The target is a nitroreductase from Pseudonocardiaceae: MTSFEQMTPRERNAHMIERIRGGEHAPYQEGRHVLRVLSAPGRVTGEPRPWPIAVTQVDGRHYVAAPNRRRDWVRNLLAAGRCSVERDEQPDRRATLVEGDEAAAAVATYLAALGRPSTLWPFPSDAPVERIRRHTAEIAVFRLEPIGGAACAN

The starting design is an 87-residue minibinder: MKKIKKVDDEILDELLSEFEFAKEDKFFKSILEKYLKEYLKLAKEGNEKKLEKLKKKVMKEIKKNYGDNDFYFEAADYVLYVIVENA

Co-folded model of the target and the binder:
């Protein structure tokens, strides 16, 4: 049994990941976010790397975002261009890095729904979309689009 | 809102009320507790440069122990923000 002082980051995060896996699976709602466990191959090892994150719905589309591009999951997702969303009706997703108005709208929606200040972003959490738009090359926003159906047509 | 005189377990639990995973994580709370007394002191003094440096130390220790888990960064960020707001 590993003491909490000796745990690796993966082991420490396992608690939160297992809580999301075993908890209520809230449905997507327009203009809101839900917690999910996503997985993408590690950019070095190719092995699946699960991580917890908020998924925001804007105009029926799903987004994940980070306040900078140095996060490991951001770098993995950039390299893979895809991920899976656990327990989702359409789990396999193409991940497209977006900028401009689309990225700004997604982040503004996430921050508004958050209902509390966040100072991790390179702009105030209540910044207007025009201001957020100026920073979309500094942050990371991915649109997650379902990949193909269950049957191989060929 | 009430001014924060000191940061004890009760105050920290209140600040983490929207972050159940963090509130239930004794190790995460122990990381924050190492810095919160000094952070509150610096917030009362209005020393923005030292506040920024201390916040960077907090985030670095979180990254070391949890990697790039956005949830723990958000929890720490919020605790530090409220301390500044209510110092």
């Amino acid at each position: 049994m590993t003491s909490f002082e000796q745990m690796t980051p993966r082991e420490r995060n396992a608690h939160m990941i297992e809580r999301i896996r075993g908890g209520e699976h809230a449905p997507y709602q327009e203009g809101r976010h839900v917690l999910r466990v996503l997985s993408a191959p590690g950019r070095v090892t190719g092995e699946p790397r699960p991580w917890p994150i908020a998924v925001t719905q804007v105009d029926g589309r799903h987004y994940v975002a980070a306040p900078n591009r140095r996060r490991d999951w951001v770098r993995n997702l950039l390299a893979a261009g895809r991920c899976s969303v656990e327990r989702d009706e359409q789990p396999d997703r193409r991940a497209t890095l977006v900028e401009g108005d689309e990225a700004a709208a997604a982040v503004a929606t996430y921050l508004a729904a958050l209902g509390r200040p966040s100072t991790l972003w390179p702009f105030p959490s209540d910044a207007p979309v025009e201001r957020i738009r100026r920073h979309t090359a500094e942050i990371a926003v991915f649109r997650l689009e379902p990949i193909g159906g269950a049957a191989c047509a060929n | 809102m009430k001014k924060i005189k000191k940061v004890d377990d009760e105050i920290l639990d209140e600040l983490l009320s929207e972050f159940e995973f963090a509130k239930e994580d004794k190790f995460f709370k122990s990381i924050l507790e190492k810095y919160l007394k000094e952070y509150l002191k610096l917030a009362k003094e209005g020393n923005e440069k030292k506040l920024e440096k201390l916040k960077k130390k907090v985030m670095k220790e979180i990254k070391k122990n949890y990697g790039d888990n956005d949830f723990y960064f958000e929890a720490a960020d919020y605790v530090l923000y409220v301390i500044v707001e209510n110092a």

The site on the target combines a helical stretch carrying Arg12, Asn13, Met16 and Arg19, strand residues around Pro52, and loops containing Arg71 and Arg116 through Leu120. Structures and outcomes here are all computed, so read every effect on binding as a prediction. Each trial makes several swaps in the baseline, the best design so far.

What does F27V/Y66V/F71H do to the starting design?

Prediction: It binds more weakly. Binder Val27 loses the contact Phe27 made with target Phe4. In the binder's fourth helix, Tyr66 lay against target Arg12 and made a backbone hydrogen bond to Asn13, whereas Val66 only grazes the surface. Binder His71 still meets target Met16, but with a more polar ring.

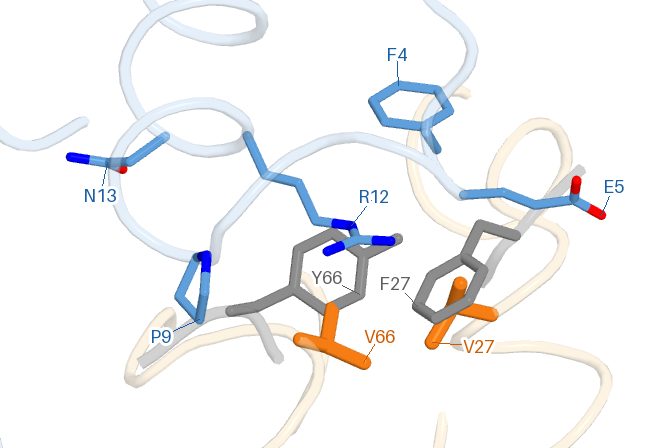
F27V and Y66V near target Phe4, Arg12 and Asn13, with old side chains gray, new ones orange and target residues blue. Here and below, any dashes link polar atoms that lie close in one sampled model; some don't hold up in repeat predictions, and the text doesn't count them.

How does Y66I/D70S/D77E fare?

Prediction: Affinity falls sharply, and the model cannot place the binder reliably. In the binder's fifth helix, Asp70 formed a salt bridge with target Arg71, which serine cannot do, and Asp77 hydrogen-bonded to target Thr119. Both change along with the binder's Tyr66, so the cause is unresolved.

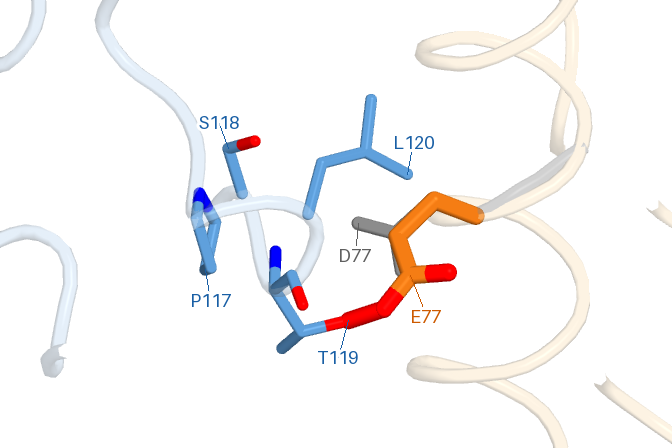
D77E beside target Ser118, Thr119 and Leu120.

What about F21K/Y66M/Y78A?

Prediction: The variant binds more weakly. Phe21, in the binder's second helix, rested on target Met16 and Arg19. Lys21 finds no stable contact, perhaps because a positive charge suits neither neighbor. Binder Met66 preserves the tyrosine's contacts and Ala78 still reaches target Arg116, although binder Glu18 and Phe19 let go of that arginine.

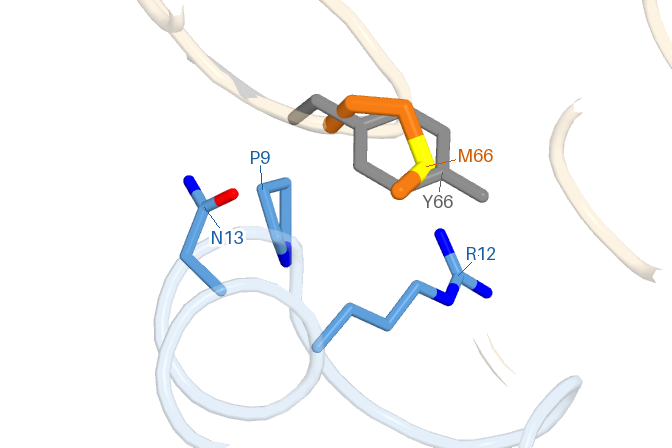
Y66M with target Pro9, Arg12 and Asn13.

Where does F21L/K55Y/D77E lead?

Prediction: Affinity is much lower. Binder Tyr55 gives up the lysine's hydrogen bond to target Thr119. Yet binder Leu21 and Glu77 keep their predecessors' partners and add target Ile20 and Ser118, respectively, so the contacts do little to explain such a large drop.

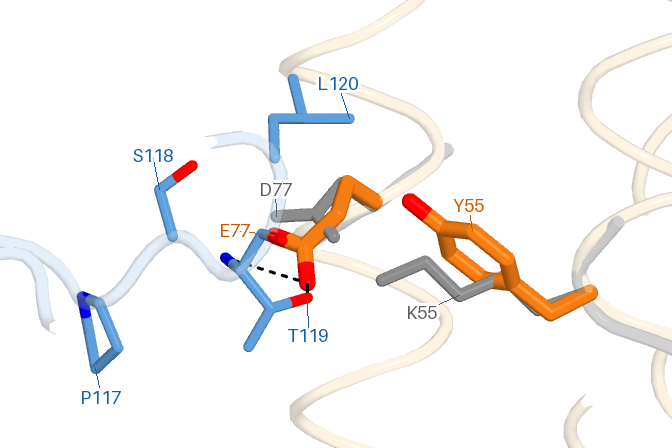
D77E and K55Y along target Pro117 through Leu120.

What happens with F21Y/Y66S/Y81F?

Prediction: Affinity falls. Binder Tyr21 holds the same partners as phenylalanine, but little Ser66 only brushes target Arg12 and Asn13. Without its hydroxyl, binder residue 81 keeps target Pro117 and loses Thr119. Either loss could contribute.

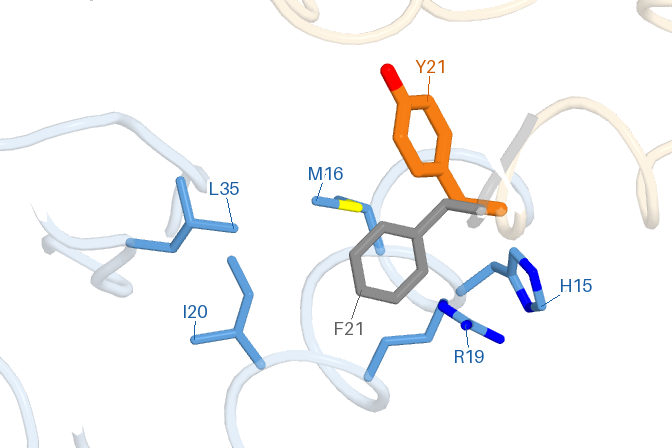
F21Y near target Met16 and Arg19.

How does F21V/F71P compare?

Prediction: It binds far more weakly. Both new residues still touch target Met16, and binder Pro71 also meets target Pro52, but binder Tyr66 loses its hydrogen bond to target Asn13. Two large rings are gone, and proline may also alter the start of the binder's fifth helix.

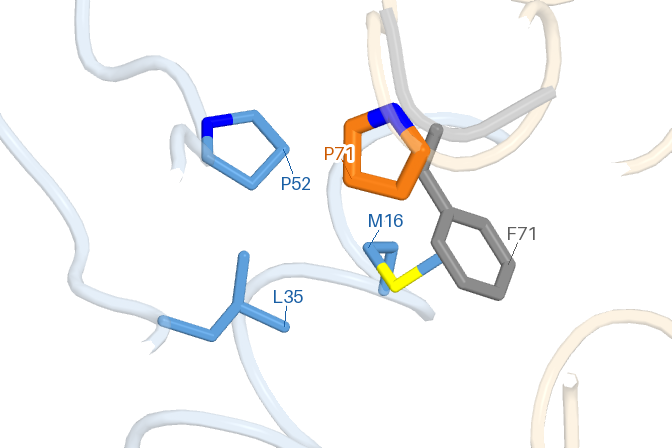
F71P among target Met16, Leu35 and Pro52.

What comes of Y66F/F71N/F73V?

Prediction: Affinity drops steeply, with no dependable binding arrangement. The binder loses the hydroxyl at 66, the Phe71 ring against target Met16 and the Phe73 ring against target Arg71. Putting polar asparagine beside methionine is one plausible cost.

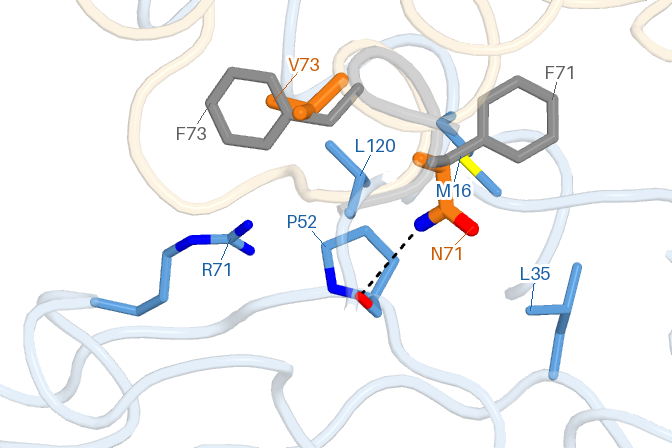
F71N and F73V with target Met16, Pro52 and Arg71.

And F21R/F71I?

Prediction: Binding is much weaker, and the binder's placement is uncertain. Both of the binder's rings that contacted target Met16 are replaced. Arginine may be repelled by target Arg19, while isoleucine, though hydrophobic, lacks phenylalanine's reach and flat face.

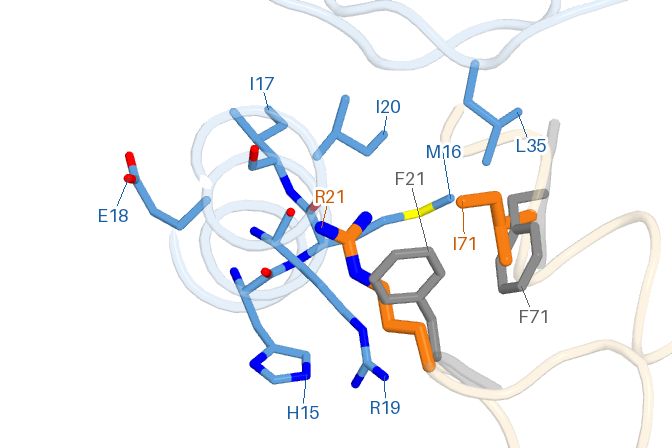
F21R and F71I, overlaid on the baseline pose, near target Met16, Arg19 and Leu35.

What is the effect of F19V/F27G?

Prediction: The design binds more tightly. Binder Val19, in a loop, and Gly27, in the third helix, largely abandon the phenylalanines' contacts with target Arg116 and Phe4, respectively. Binder Glu18 also loses its salt bridge to target Arg116. In exchange, binder Asn65 gains contact with target Phe4 and another hydrogen bond to Arg12. Removing bulk may let the binder settle differently. Both swaps enter the baseline.

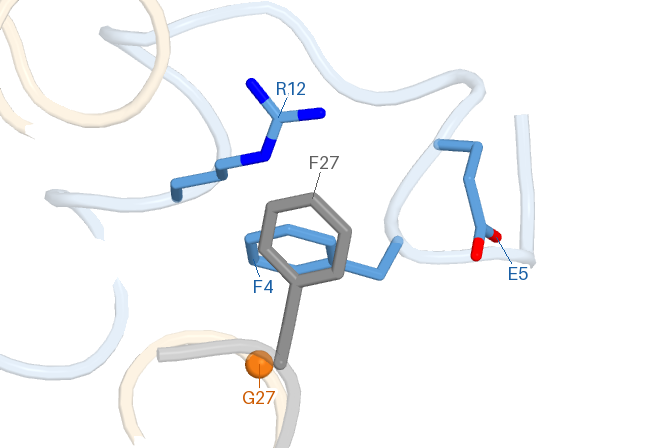
F27G beside target Phe4, Glu5 and Arg12.

What does E18D/F71A do to this baseline?

Prediction: Affinity falls a long way, and no reliable complex emerges. Binder Glu18 had no lasting target contact, but Phe71 now nestles among target Met16, Leu35, Pro52, Ile53 and Ala54. Alanine's methyl group cannot cover that hydrophobic patch, making it the likelier cause.

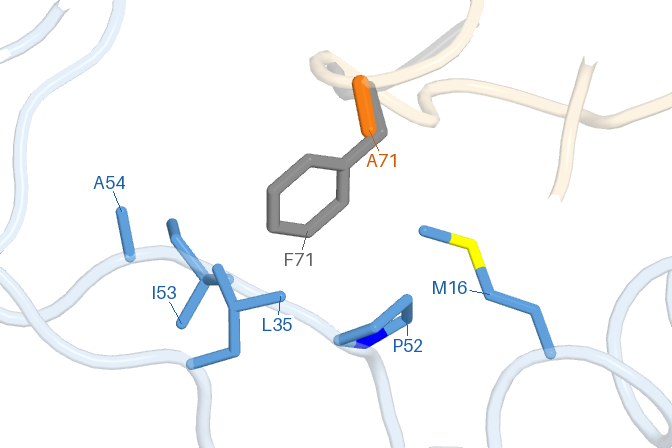
F71A, overlaid on the baseline pose, with target Met16, Leu35, Pro52, Ile53 and Ala54.

How about E24D/N69G?

Prediction: Affinity is lower. Binder Asp24 keeps the charge but loses glutamate's salt bridge to target Arg19, probably because it is one carbon shorter. In the binder loop before the fifth helix, Gly69 loses asparagine's hydrogen bond to target Asn13.

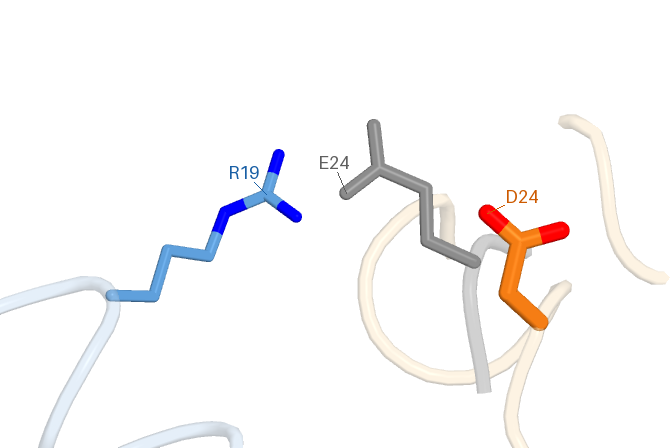
E24D and target Arg19.

What follows from F21Y/G27F/N65L?

Prediction: This variant binds more weakly. Binder Tyr21 adds contact with target Arg19, and the restored Phe27 meets target Phe4. Binder Leu65 retains the backbone hydrogen bond to target Arg12 but cannot make asparagine's side-chain bond. That loss, or the returning bulk at 27, may outweigh the added contact.

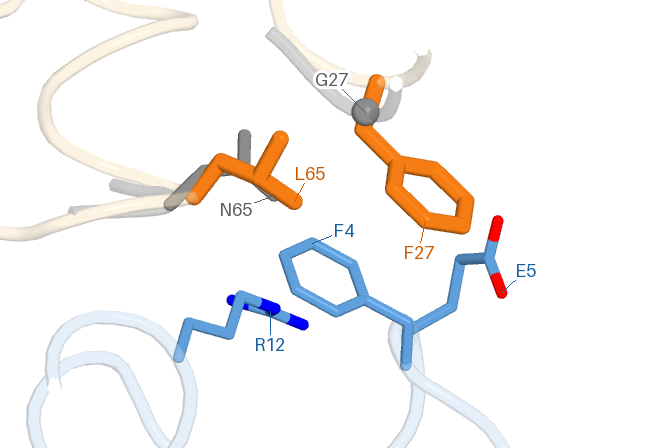
N65L and G27F near target Phe4, Glu5 and Arg12.

How does D68E/F73P/D77E turn out?

Prediction: Affinity is far lower. Binder Glu68 loses aspartate's hydrogen bond to the backbone of target Asp72 while staying near its like charge. Binder Pro73 leaves target Arg71 for Leu120 and may distort its own helix. Binder Glu77 keeps its bonds to target Thr119, but binder Lys55 and Tyr66 each lose a hydrogen bond, suggesting a wider disturbance.

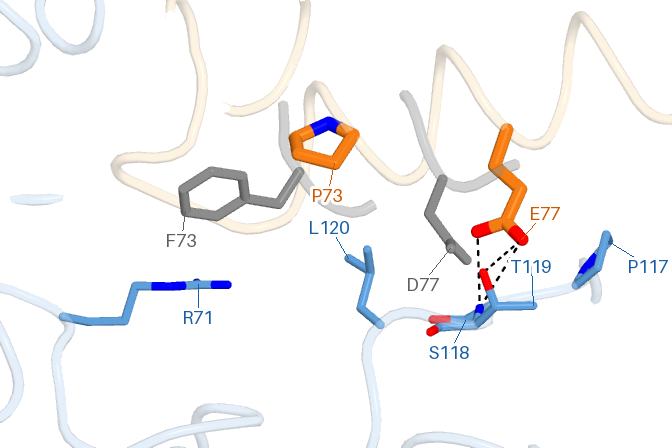
D77E and F73P with target Arg71, Thr119 and Leu120.

What does E18S/Y66W/D70E bring?

Prediction: Affinity rises. Binder Trp66 keeps the tyrosine's contacts with target Phe4, Arg12 and Asn13, offering them a broader ring. Binder Glu70 preserves the salt bridge to target Arg71 and hydrogen bond to Trp73, and its longer chain now lies against both, as well as Ile53. Binder Ser18 only skims target Arg116. Closer packing at 66 and 70 may explain the gain, though neither swap is tested alone. All three are carried forward.

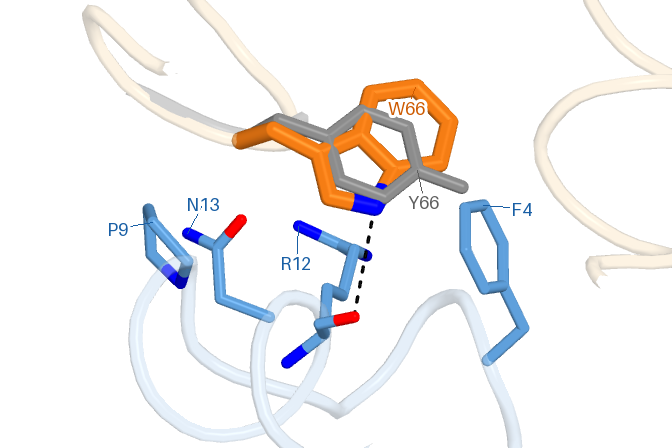
Y66W with target Phe4, Pro9, Arg12 and Asn13.

What happens with W66E/Y78L?

Prediction: The design binds much more weakly. Binder Glu66 keeps only the backbone hydrogen bond to target Asn13, forming no salt bridge with nearby Arg12. Binder Leu78 retains target Arg116 but loses Pro117. The lost aromatic surface probably matters at one or both positions.

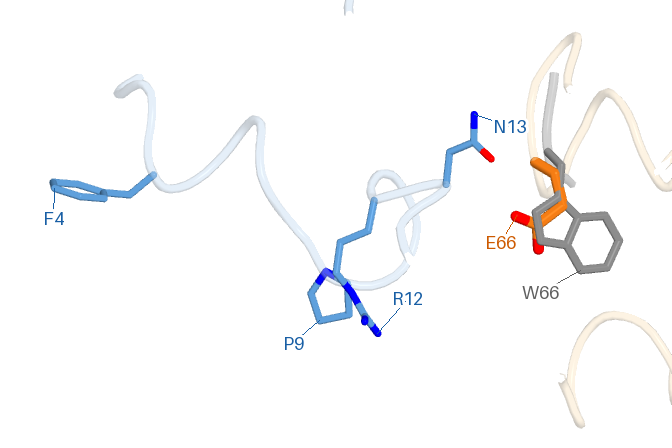
W66E near target Phe4, Arg12 and Asn13.

The best design overall carries E18S/F19V/F27G/Y66W/D70E and is predicted to bind more tightly than the start, with a confidently modeled interface: MKKIKKVDDEILDELLSSVEFAKEDKGFKSILEKYLKEYLKLAKEGNEKKLEKLKKKVMKEIKKNWGDNEFYFEAADYVLYVIVENA

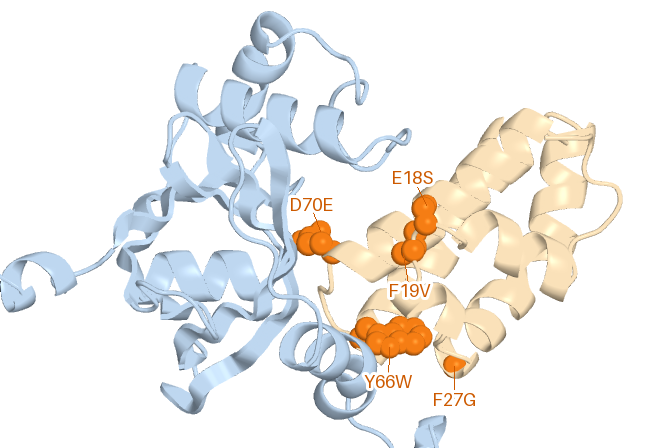
The final complex, with the target pale blue, the binder pale orange and side chains changed from the start as orange spheres.

What does this target want? The predictions favor aromatic rings on the binder: Phe71 in the hydrophobic patch around target Met16 and Pro52, Phe21 against Met16, and Trp66 across Phe4, Arg12 and Asn13. Binder Phe73 covers target Arg71, while Tyr78 and Tyr81 line the loop around target Pro117.

Around these rings, the favored polar residues have the right reach. Binder Glu20 and Glu24 pair with target Arg19, and Glu70 with target Arg71. Binder Asn65, Asp68 and Asn69 hydrogen-bond to target Arg12, Asp72 and Asn13, respectively, while binder Lys55 and Asp77 hold target Thr119. Small residues are favored at binder positions 19 and 27, at least as a pair.

The predictions argue against replacing the binder's Phe71, putting a positive charge at 21, shrinking 66, lengthening Asp77 or placing proline in the fifth helix. Because every swap came with others, these are patterns across designs, and no single residue's effect is established.